The starting design is a nanobody (VHH) directed at the Tox-REase-5 domain-containing protein of Neisseria weixii, whose sequence here may represent a single domain. All structures are computed, and each mutation's effect is inferred from how a predictive model rates the interface, not measured.

Target sequence: MSVADSSRDSIVPALVYNNPDSNGNHFVKFDGYEILPDGTVQLIDSKTQLPLWSETTQRSTALNLERVANAVKQNPNFKVMYEFPDETSRNDAFEFIRDSGFAKQIQTRVRE

Starting nanobody: EVQLVESGGGLVQAGGSLRLSCVASGITSSLFLMAWYRQPPGNERDWVATIVLTLTKYADSVKGRFTVSRDNAKNTLYLQMNSLEPEDTATYYCWDQTRDIWGQGTLVTVSS

The two are predicted to dock like this:
């Protein structure tokens, strides 16, 4: 499993995981990373908001969150942080992540 | 298959310098997410330094004295330790976060 899957001079932070519903390797890409106080690297995805405005977008968003949560569960040496521009978008995302059952795998914060 | 081997440890007087090496074998891709940890005798393992590409971060206790670097052509991670103090006495370990593998450690003893 790899944080980055590029062999060139550029890095694409990603988590590799197995999807039990399909063959082959899958991965989740992230926008960036940071080094935490304990020395481990945390993966960061910068979002404007989660798409939650319709039943269809809520279902699609929940499937995407499940994919990310599976990647985190299979890569327990990494942590994942979703960043949002304000408390409203962060709170909406947090509530949906929690209610979908993924609060342990996917953390949220306001971007600063 | 993939192994990390630390070397360069030994006995050194306070104020001295030492360079540790961590050589990776069996690796077919670059060392992206690497760290140094140390375990003082009878104590828990402490973070020392992390390198991601060119980004580096250090524990407060070693800032300004220790420098982490990487030579991808040699698959080697380095820790340059200057102005050593008796409190730096520990077994030093390198960690590949992507692969979640540790080296065997190299002992550094700093005498007063």
């Amino acid at each position: 499993m790899s944080v980055a899957d590029s062999s060139r001079d550029s890095i694409v932070p990603a988590l590799v995981y197995n999807n039990p519903d399909s063959n082959g390797n899958h991965f989740v890409k992230f926008d960036g990373y940071e080094i935490l106080p304990d020395g481990t690297v945390q993966l960061i995805d910068s979002k404007t908001q989660l798409p939650l405005w319709s039943e269809t977008t809520q279902r699609s968003t929940a499937l995407n969150l499940e994919r990310v949560a599976n990647a985190v569960k299979q890569n327990p040496n990494f942590k994942v942080m979703y960043e949002f521009p304000d408390e409203t978008s962060r709170n909406d995302a947090f509530e949906f992540i929690r209610d979908s059952g993924f609060a342990k795998q996917i953390q949220t914060r306001v971007r600063e | 298959e993939v192994q990390l081997v630390e070397s360069g440890g030994g006995l050194v007087q306070a104020g001295g310098s030492l360079r540790l090496s961590c050589v990776a074998s069996g690796i077919t891709s670059s060392l992206f997410l690497m760290a140094w940890y140390r375990q003082p005798p009878g104590n828990e393992r402490d973070w020392v330094a992390t390198i991601v590409l060119t980004l580096t971060k250090y524990a407060d206790s070693v800032k300004g004295r220790f420098t982490v670097s990487r030579d991808n052509a040699k698959n080697t991670l380095y820790l340059q330790m200057n102005s050593l103090e008796p409190e730096d006495t520990a077994t030093y370990y390198c960690w590949d976060q992507t692969r979640d593998i540790w080296g065997q450690g190299t002992l550094v003893t700093v005498s007063s």

Residues are numbered sequentially along each chain, not by an antibody scheme. The nanobody's CDR2 lies against a target strand, with Thr50, Val52, Leu55 and Lys57 gathered around target Ile35. In CDR1, Leu33 meets target Val3, Val41 and Phe78. CDR3 reaches target Asn77 and Phe78, while framework residues Tyr37 and Trp47 sit by the target loop around Asp38.

## Round 1: position 32

Tryptophan in place of Phe32 is expected to make little difference. This CDR1 residue trades contact with target Ile11 for contact with target Val3, apparently one nonpolar contact for a comparable one. The starting sequence remains the working design.

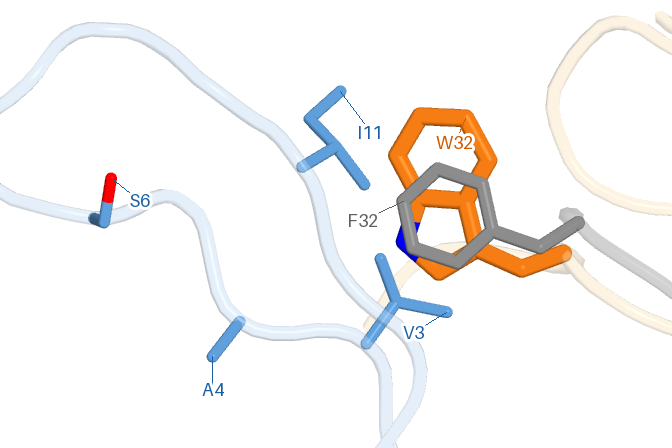
Tryptophan in place of Phe32 near target Val3 and Ile11, with the old side chain gray, the new one orange and target residues blue. The close-ups each come from a single predicted structure, whose polar contacts are dashed; the description keeps to bonds found in a majority of the models.

## Round 2: positions 54 and 97

Glutamate in place of Thr54, with isoleucine in place of Gln97, is expected to help. In CDR3, Gln97 lay against target Thr40, Val41 and Phe78 and hydrogen-bonded to the backbones of target Val41 and Asn77. Isoleucine gives up those side-chain bonds but keeps the Phe78 contact and its own backbone bond to Asn77. In CDR2, Glu54 grazes target Tyr33, where threonine had no steady partner.

A nonpolar side chain may suit the aromatic ring of Phe78, though neither mutation can be credited alone. Both enter the working design.

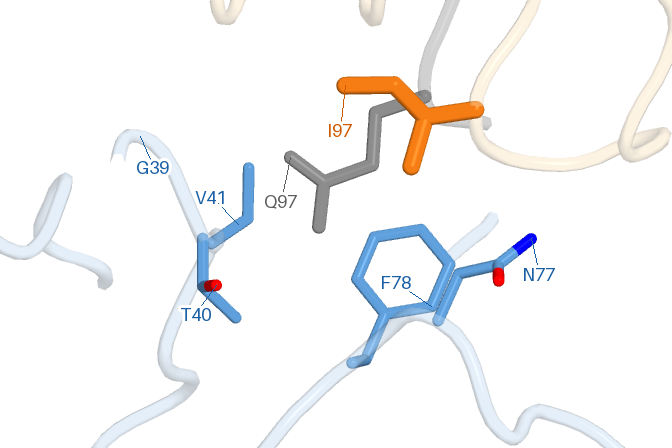
Isoleucine in place of Gln97, with target Val41, Asn77 and Phe78.

## Round 3: positions 55 and 100

Isoleucine in place of Leu55 and glutamate in place of Asp100 are together expected to hurt badly. Leucine touched both Tyr33 and Ile35 of the target, whereas isoleucine, which branches nearer the backbone, meets only Tyr33. Glu100 in CDR3 gains a hydrogen bond to target Asn77, which aspartate only brushed. The lost Ile35 contact may matter more than the new bond. Neither mutation is kept.

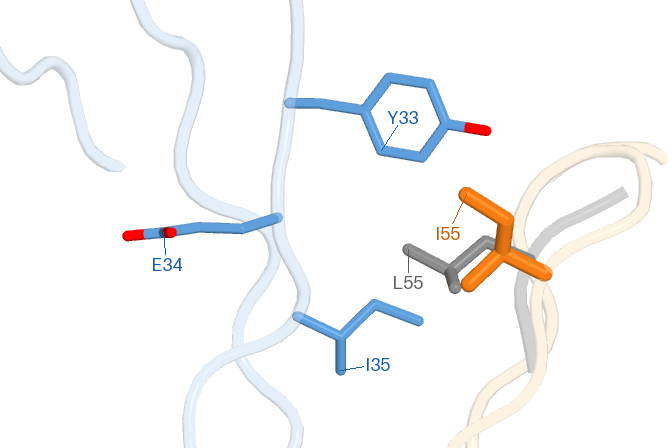
Isoleucine in place of Leu55, with target Tyr33, Glu34 and Ile35.

## Round 4: position 55

With glutamine in place of Leu55, no real change is expected. Glutamine still rests against target Tyr33 and Ile35, suggesting that reach and shape matter more here than being strictly nonpolar. Leu55 stays.

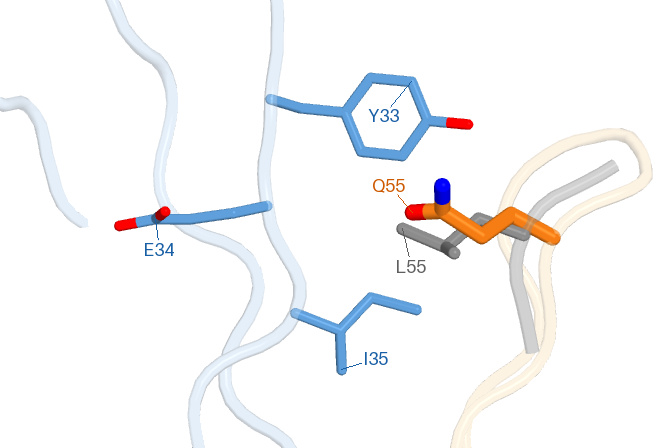
Glutamine in place of Leu55, with target Tyr33, Glu34 and Ile35.

## Round 5: positions 33 and 55

Threonine in place of Leu33, paired with phenylalanine in place of Leu55, is expected to hurt. Position 33 keeps target Phe78 but loses target Met1. Phe55 only skims target Tyr33 and Ile35, perhaps because its rigid ring cannot settle where leucine did. Either mutation could be responsible, and both are dropped.

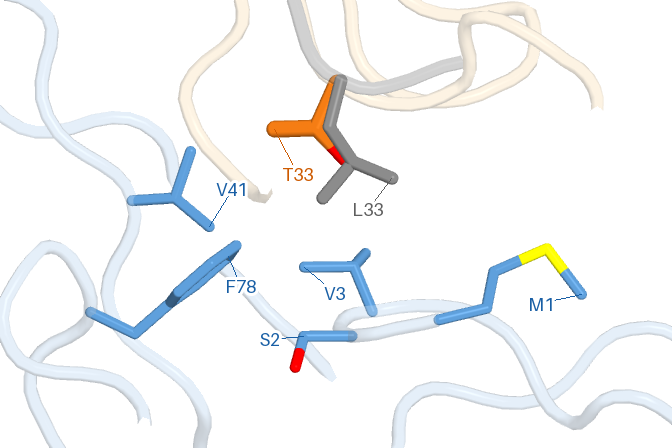
Threonine in place of Leu33, with target Met1, Val3, Val41 and Phe78.

## Round 6: position 32

Serine in place of Phe32 is expected to be neutral. In the working design, the phenylalanine makes only glancing contact with target Val3, and serine has no steady partner, so the ring seems to contribute little. The mutation is not adopted.

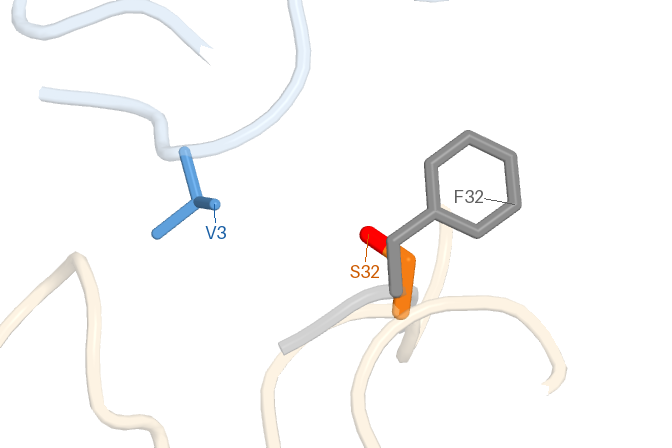
Serine in place of Phe32, with target Val3.

## Round 7: position 52

A large setback is expected from lysine in place of Val52. The valine nestles among target Tyr33, Ile35 and Val41, and with lysine the model cannot place the nanobody reliably. A long, charged side chain probably fits poorly in this tight, largely nonpolar space. Valine is retained.

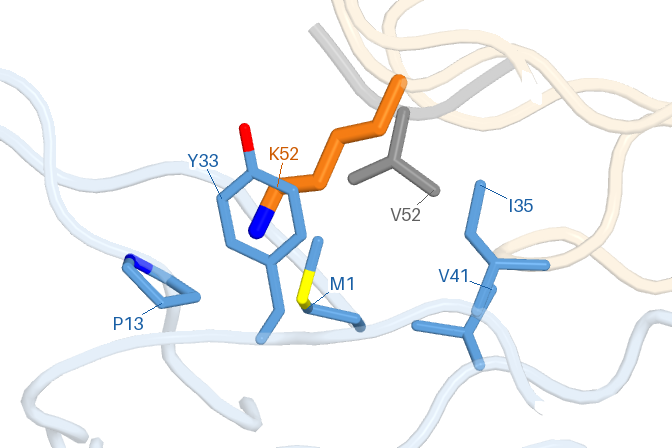
Lysine in place of Val52, laid onto the earlier pose, with target Tyr33, Ile35 and Val41.

## Round 8: positions 32 and 57

Leucine in place of Phe32 and arginine in place of Lys57 are expected to help. Lysine lay against target Ile35 and Leu36. Arginine keeps both, extends to target Pro37 and hydrogen-bonds to the Ile35 backbone, as suits its broad guanidinium group. Leu32 has no steady contact, where phenylalanine brushed target Val3.

Since earlier changes at position 32 were neutral, arginine is the likelier contributor, although it is not tested alone. Both mutations are carried forward.

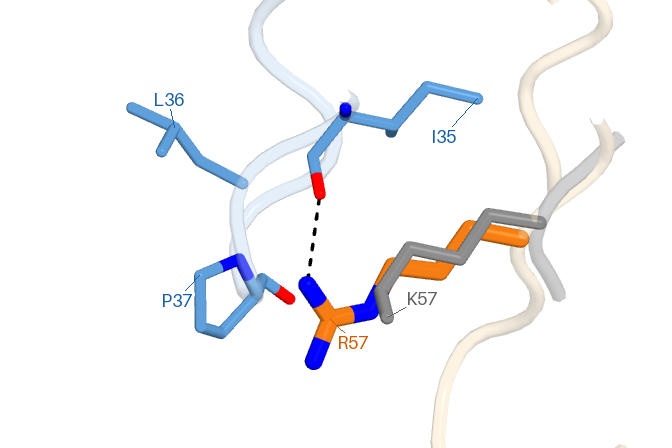
Arginine in place of Lys57, with target Ile35, Leu36 and Pro37.

## Round 9: positions 55 and 97

Combining glutamine in place of Leu55 with alanine in place of Ile97 is expected to hurt severely. No dependable pose emerges. Glutamine alone was tolerated in an earlier background, so suspicion falls on alanine, whose methyl group may be too small to replace isoleucine against target Phe78. The working design stands.

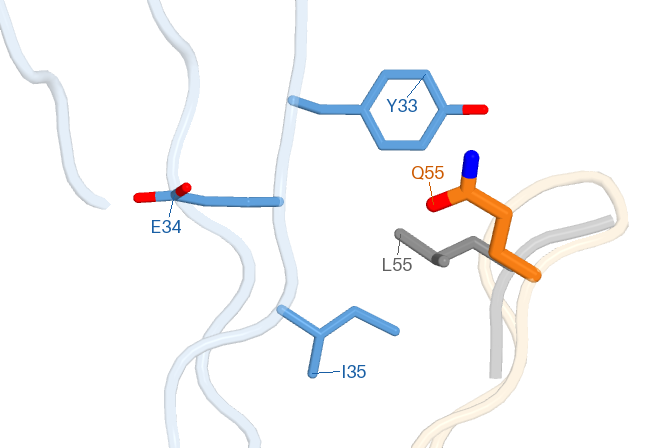
Glutamine in place of Leu55, laid onto the earlier pose, with target Tyr33, Glu34 and Ile35.

## Round 10: position 56

Isoleucine in place of Thr56 is expected neither to help nor to hurt. Both residues merely graze target Ile35, so the added nonpolar surface at this CDR2 position seems to go unused. Threonine stays.

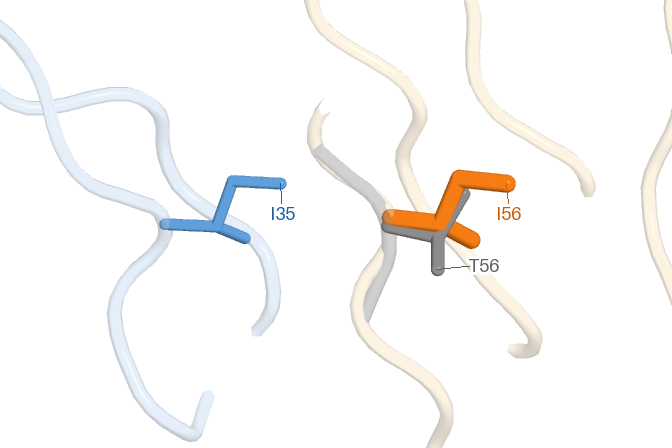
Isoleucine in place of Thr56, with target Ile35.

## Round 11: positions 55 and 97

Isoleucine in place of Leu55, with glutamine in place of Ile97, is expected to hurt greatly. Glutamine recovers its hydrogen bonds to the backbones of target Val41 and Asn77, but CDR2 loosens. Ile55 loses target Ile35 and scarcely reaches target Tyr33, Val52 loses target Val41, and Arg57 loses target Leu36 and Pro37. As in round 3, extra hydrogen bonds do not appear to offset poorer packing. Both mutations are discarded.

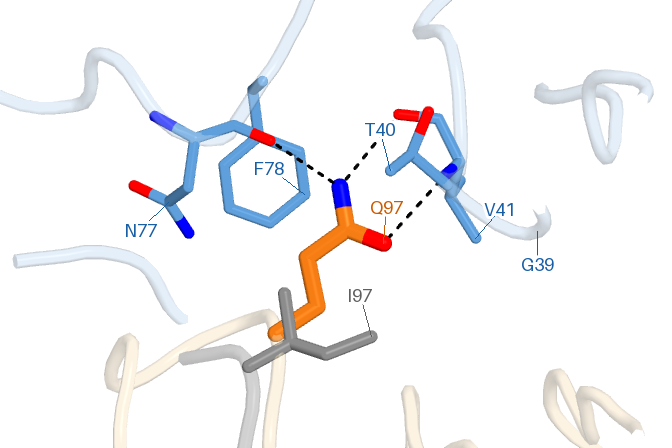
Glutamine in place of Ile97, with target Thr40, Val41, Asn77 and Phe78.

## Round 12: positions 50 and 52

Arginine in place of Thr50 and leucine in place of Val52 are expected to do major harm. Threonine rested on target Ile35 and hydrogen-bonded to the backbone of target Gly39, while valine filled the space nearby. With both enlarged, the pose becomes uncertain, plausibly through crowding at either site. Neither is taken forward.

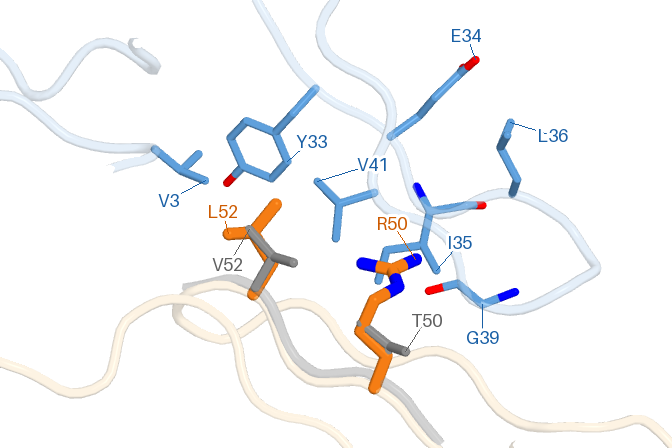
Arginine in place of Thr50 and leucine in place of Val52, laid onto the earlier pose, with target Tyr33, Ile35, Gly39 and Val41.

## Round 13: positions 33 and 50

Valine in place of Leu33, together with alanine in place of Thr50, is expected to hurt sharply. The model finds no convincing placement. Alanine lacks a hydroxyl to bond with target Gly39, and valine changes the shape presented to target Val3 and Phe78. The two effects cannot be separated, and the pair is set aside.

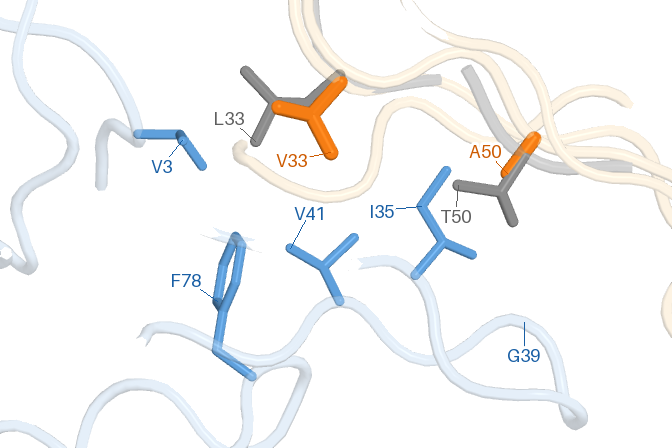
Valine in place of Leu33 and alanine in place of Thr50, laid onto the earlier pose, with target Val3, Ile35, Gly39 and Phe78.

## Round 14: positions 33 and 97

For phenylalanine in place of Leu33 and threonine in place of Ile97, a steep decline is expected. Phe33 keeps target Phe78 and exchanges target Val3 for Val41. Thr97 preserves the backbone bond to target Asn77 but no longer meets Phe78. That loss would fit round 9, though the bulk of Phe33 may also count. The working design is unchanged.

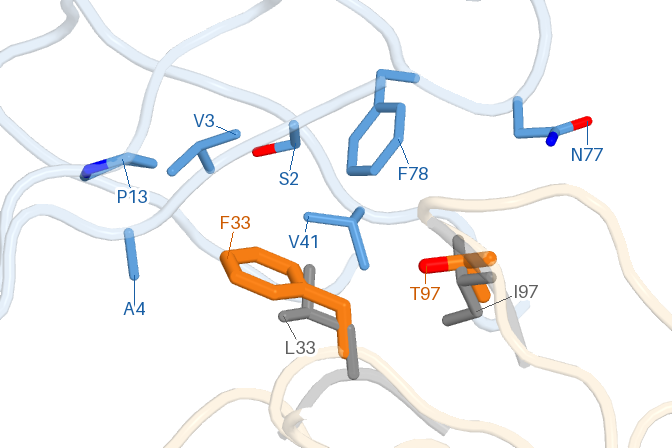
Phenylalanine in place of Leu33 and threonine in place of Ile97, with target Val3, Val41, Asn77 and Phe78.

## Round 15: positions 55 and 100

Phenylalanine in place of Leu55 and proline in place of Asp100 are expected to hurt heavily. The nanobody adopts a different pose: position 55 moves from target Tyr33 and Ile35 to Asp38 and Gly39, and position 100 from target Asn77 to Val12, Phe27 and Lys29. A poorly fitting ring, or proline's constraint on the CDR3 backbone, could disfavor the earlier arrangement. Neither mutation is retained.

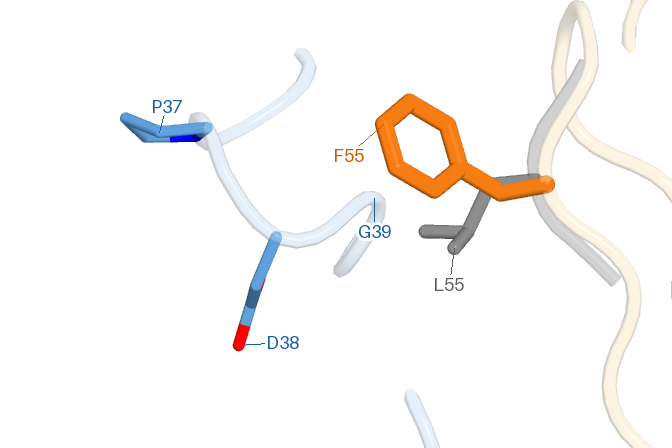
Phenylalanine in place of Leu55, with the old binder laid onto the new pose, near target Pro37, Asp38 and Gly39.

## Round 16: position 52

Phenylalanine in place of Val52 is expected to hurt a great deal. The ring keeps target Tyr33 and Val41 and reaches target Met1, but loses target Ile35. Every larger residue tried here accompanies a large decline, which points to a size limit even for nonpolar side chains. Val52 remains.

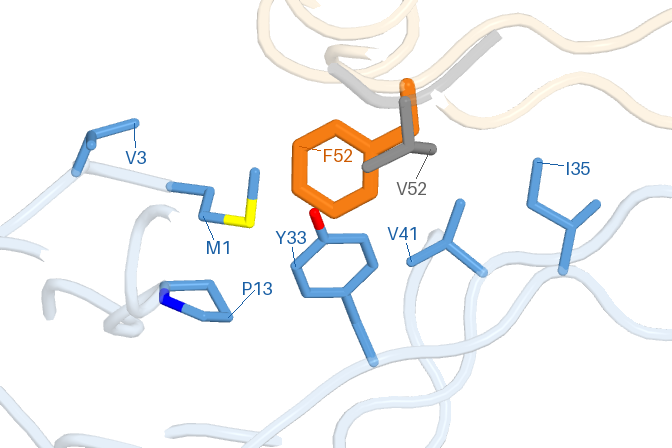
Phenylalanine in place of Val52, with target Met1, Tyr33, Ile35 and Val41.

## Round 17: position 33

Alanine in place of Leu33 is expected to help. It gives up target Val3 and keeps target Phe78, while other nanobody residues gain partners: Leu32 meets target Ser2, Val52 meets target Met1, and Ile97 packs against target Asn77. Trimming the side chain may let the surrounding loops settle closer. Threonine and valine, also smaller than leucine, were tried only alongside other mutations, so their own effects are unclear. Alanine joins the working design.

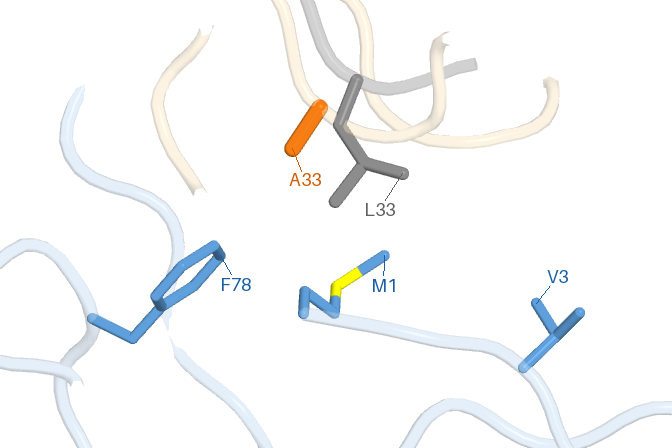
Alanine in place of Leu33, with target Met1, Val3 and Phe78.

## What the target favors

The best design carries Leu32, Ala33, Glu54, Arg57 and Ile97. Its interface is predicted with confidence and is rated far above that of the starting design.

Final nanobody: EVQLVESGGGLVQAGGSLRLSCVASGITSSLLAMAWYRQPPGNERDWVATIVLELTRYADSVKGRFTVSRDNAKNTLYLQMNSLEPEDTATYYCWDITRDIWGQGTLVTVSS

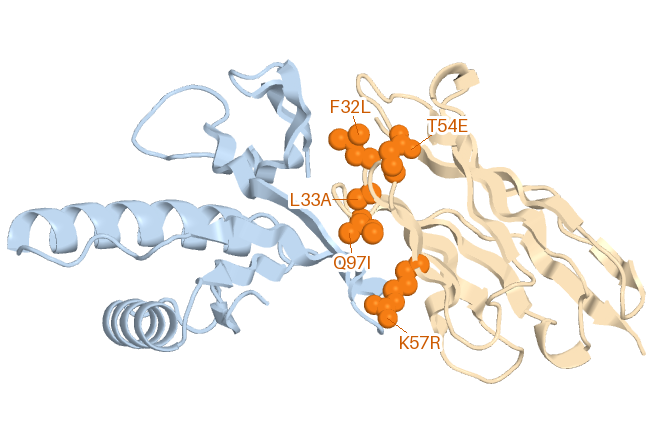
The final complex, with the target pale blue, the nanobody pale orange and the side chains that differ from the start as orange spheres.

The predictions favor a close CDR2 fit around target Tyr33, Ile35 and Val41. This calls for a compact valine at nanobody position 52 and a side chain at 55, such as leucine or glutamine, that reaches both Tyr33 and Ile35. On either side, Thr50 and Arg57 combine packing with hydrogen bonds to the target backbone at Gly39 and Ile35.

At target Asn77 and Phe78, the favored design pairs a nonpolar isoleucine at nanobody position 97 with a small alanine at 33. Positions 32 and 56 appear tolerant.

The predictions argue against bulk or charge at position 52. Less directly, since these mutations came in pairs, they disfavor replacing Thr50, putting isoleucine or phenylalanine at 55, and shortening Ile97. An added hydrogen bond is not expected to compensate for lost packing on target Ile35.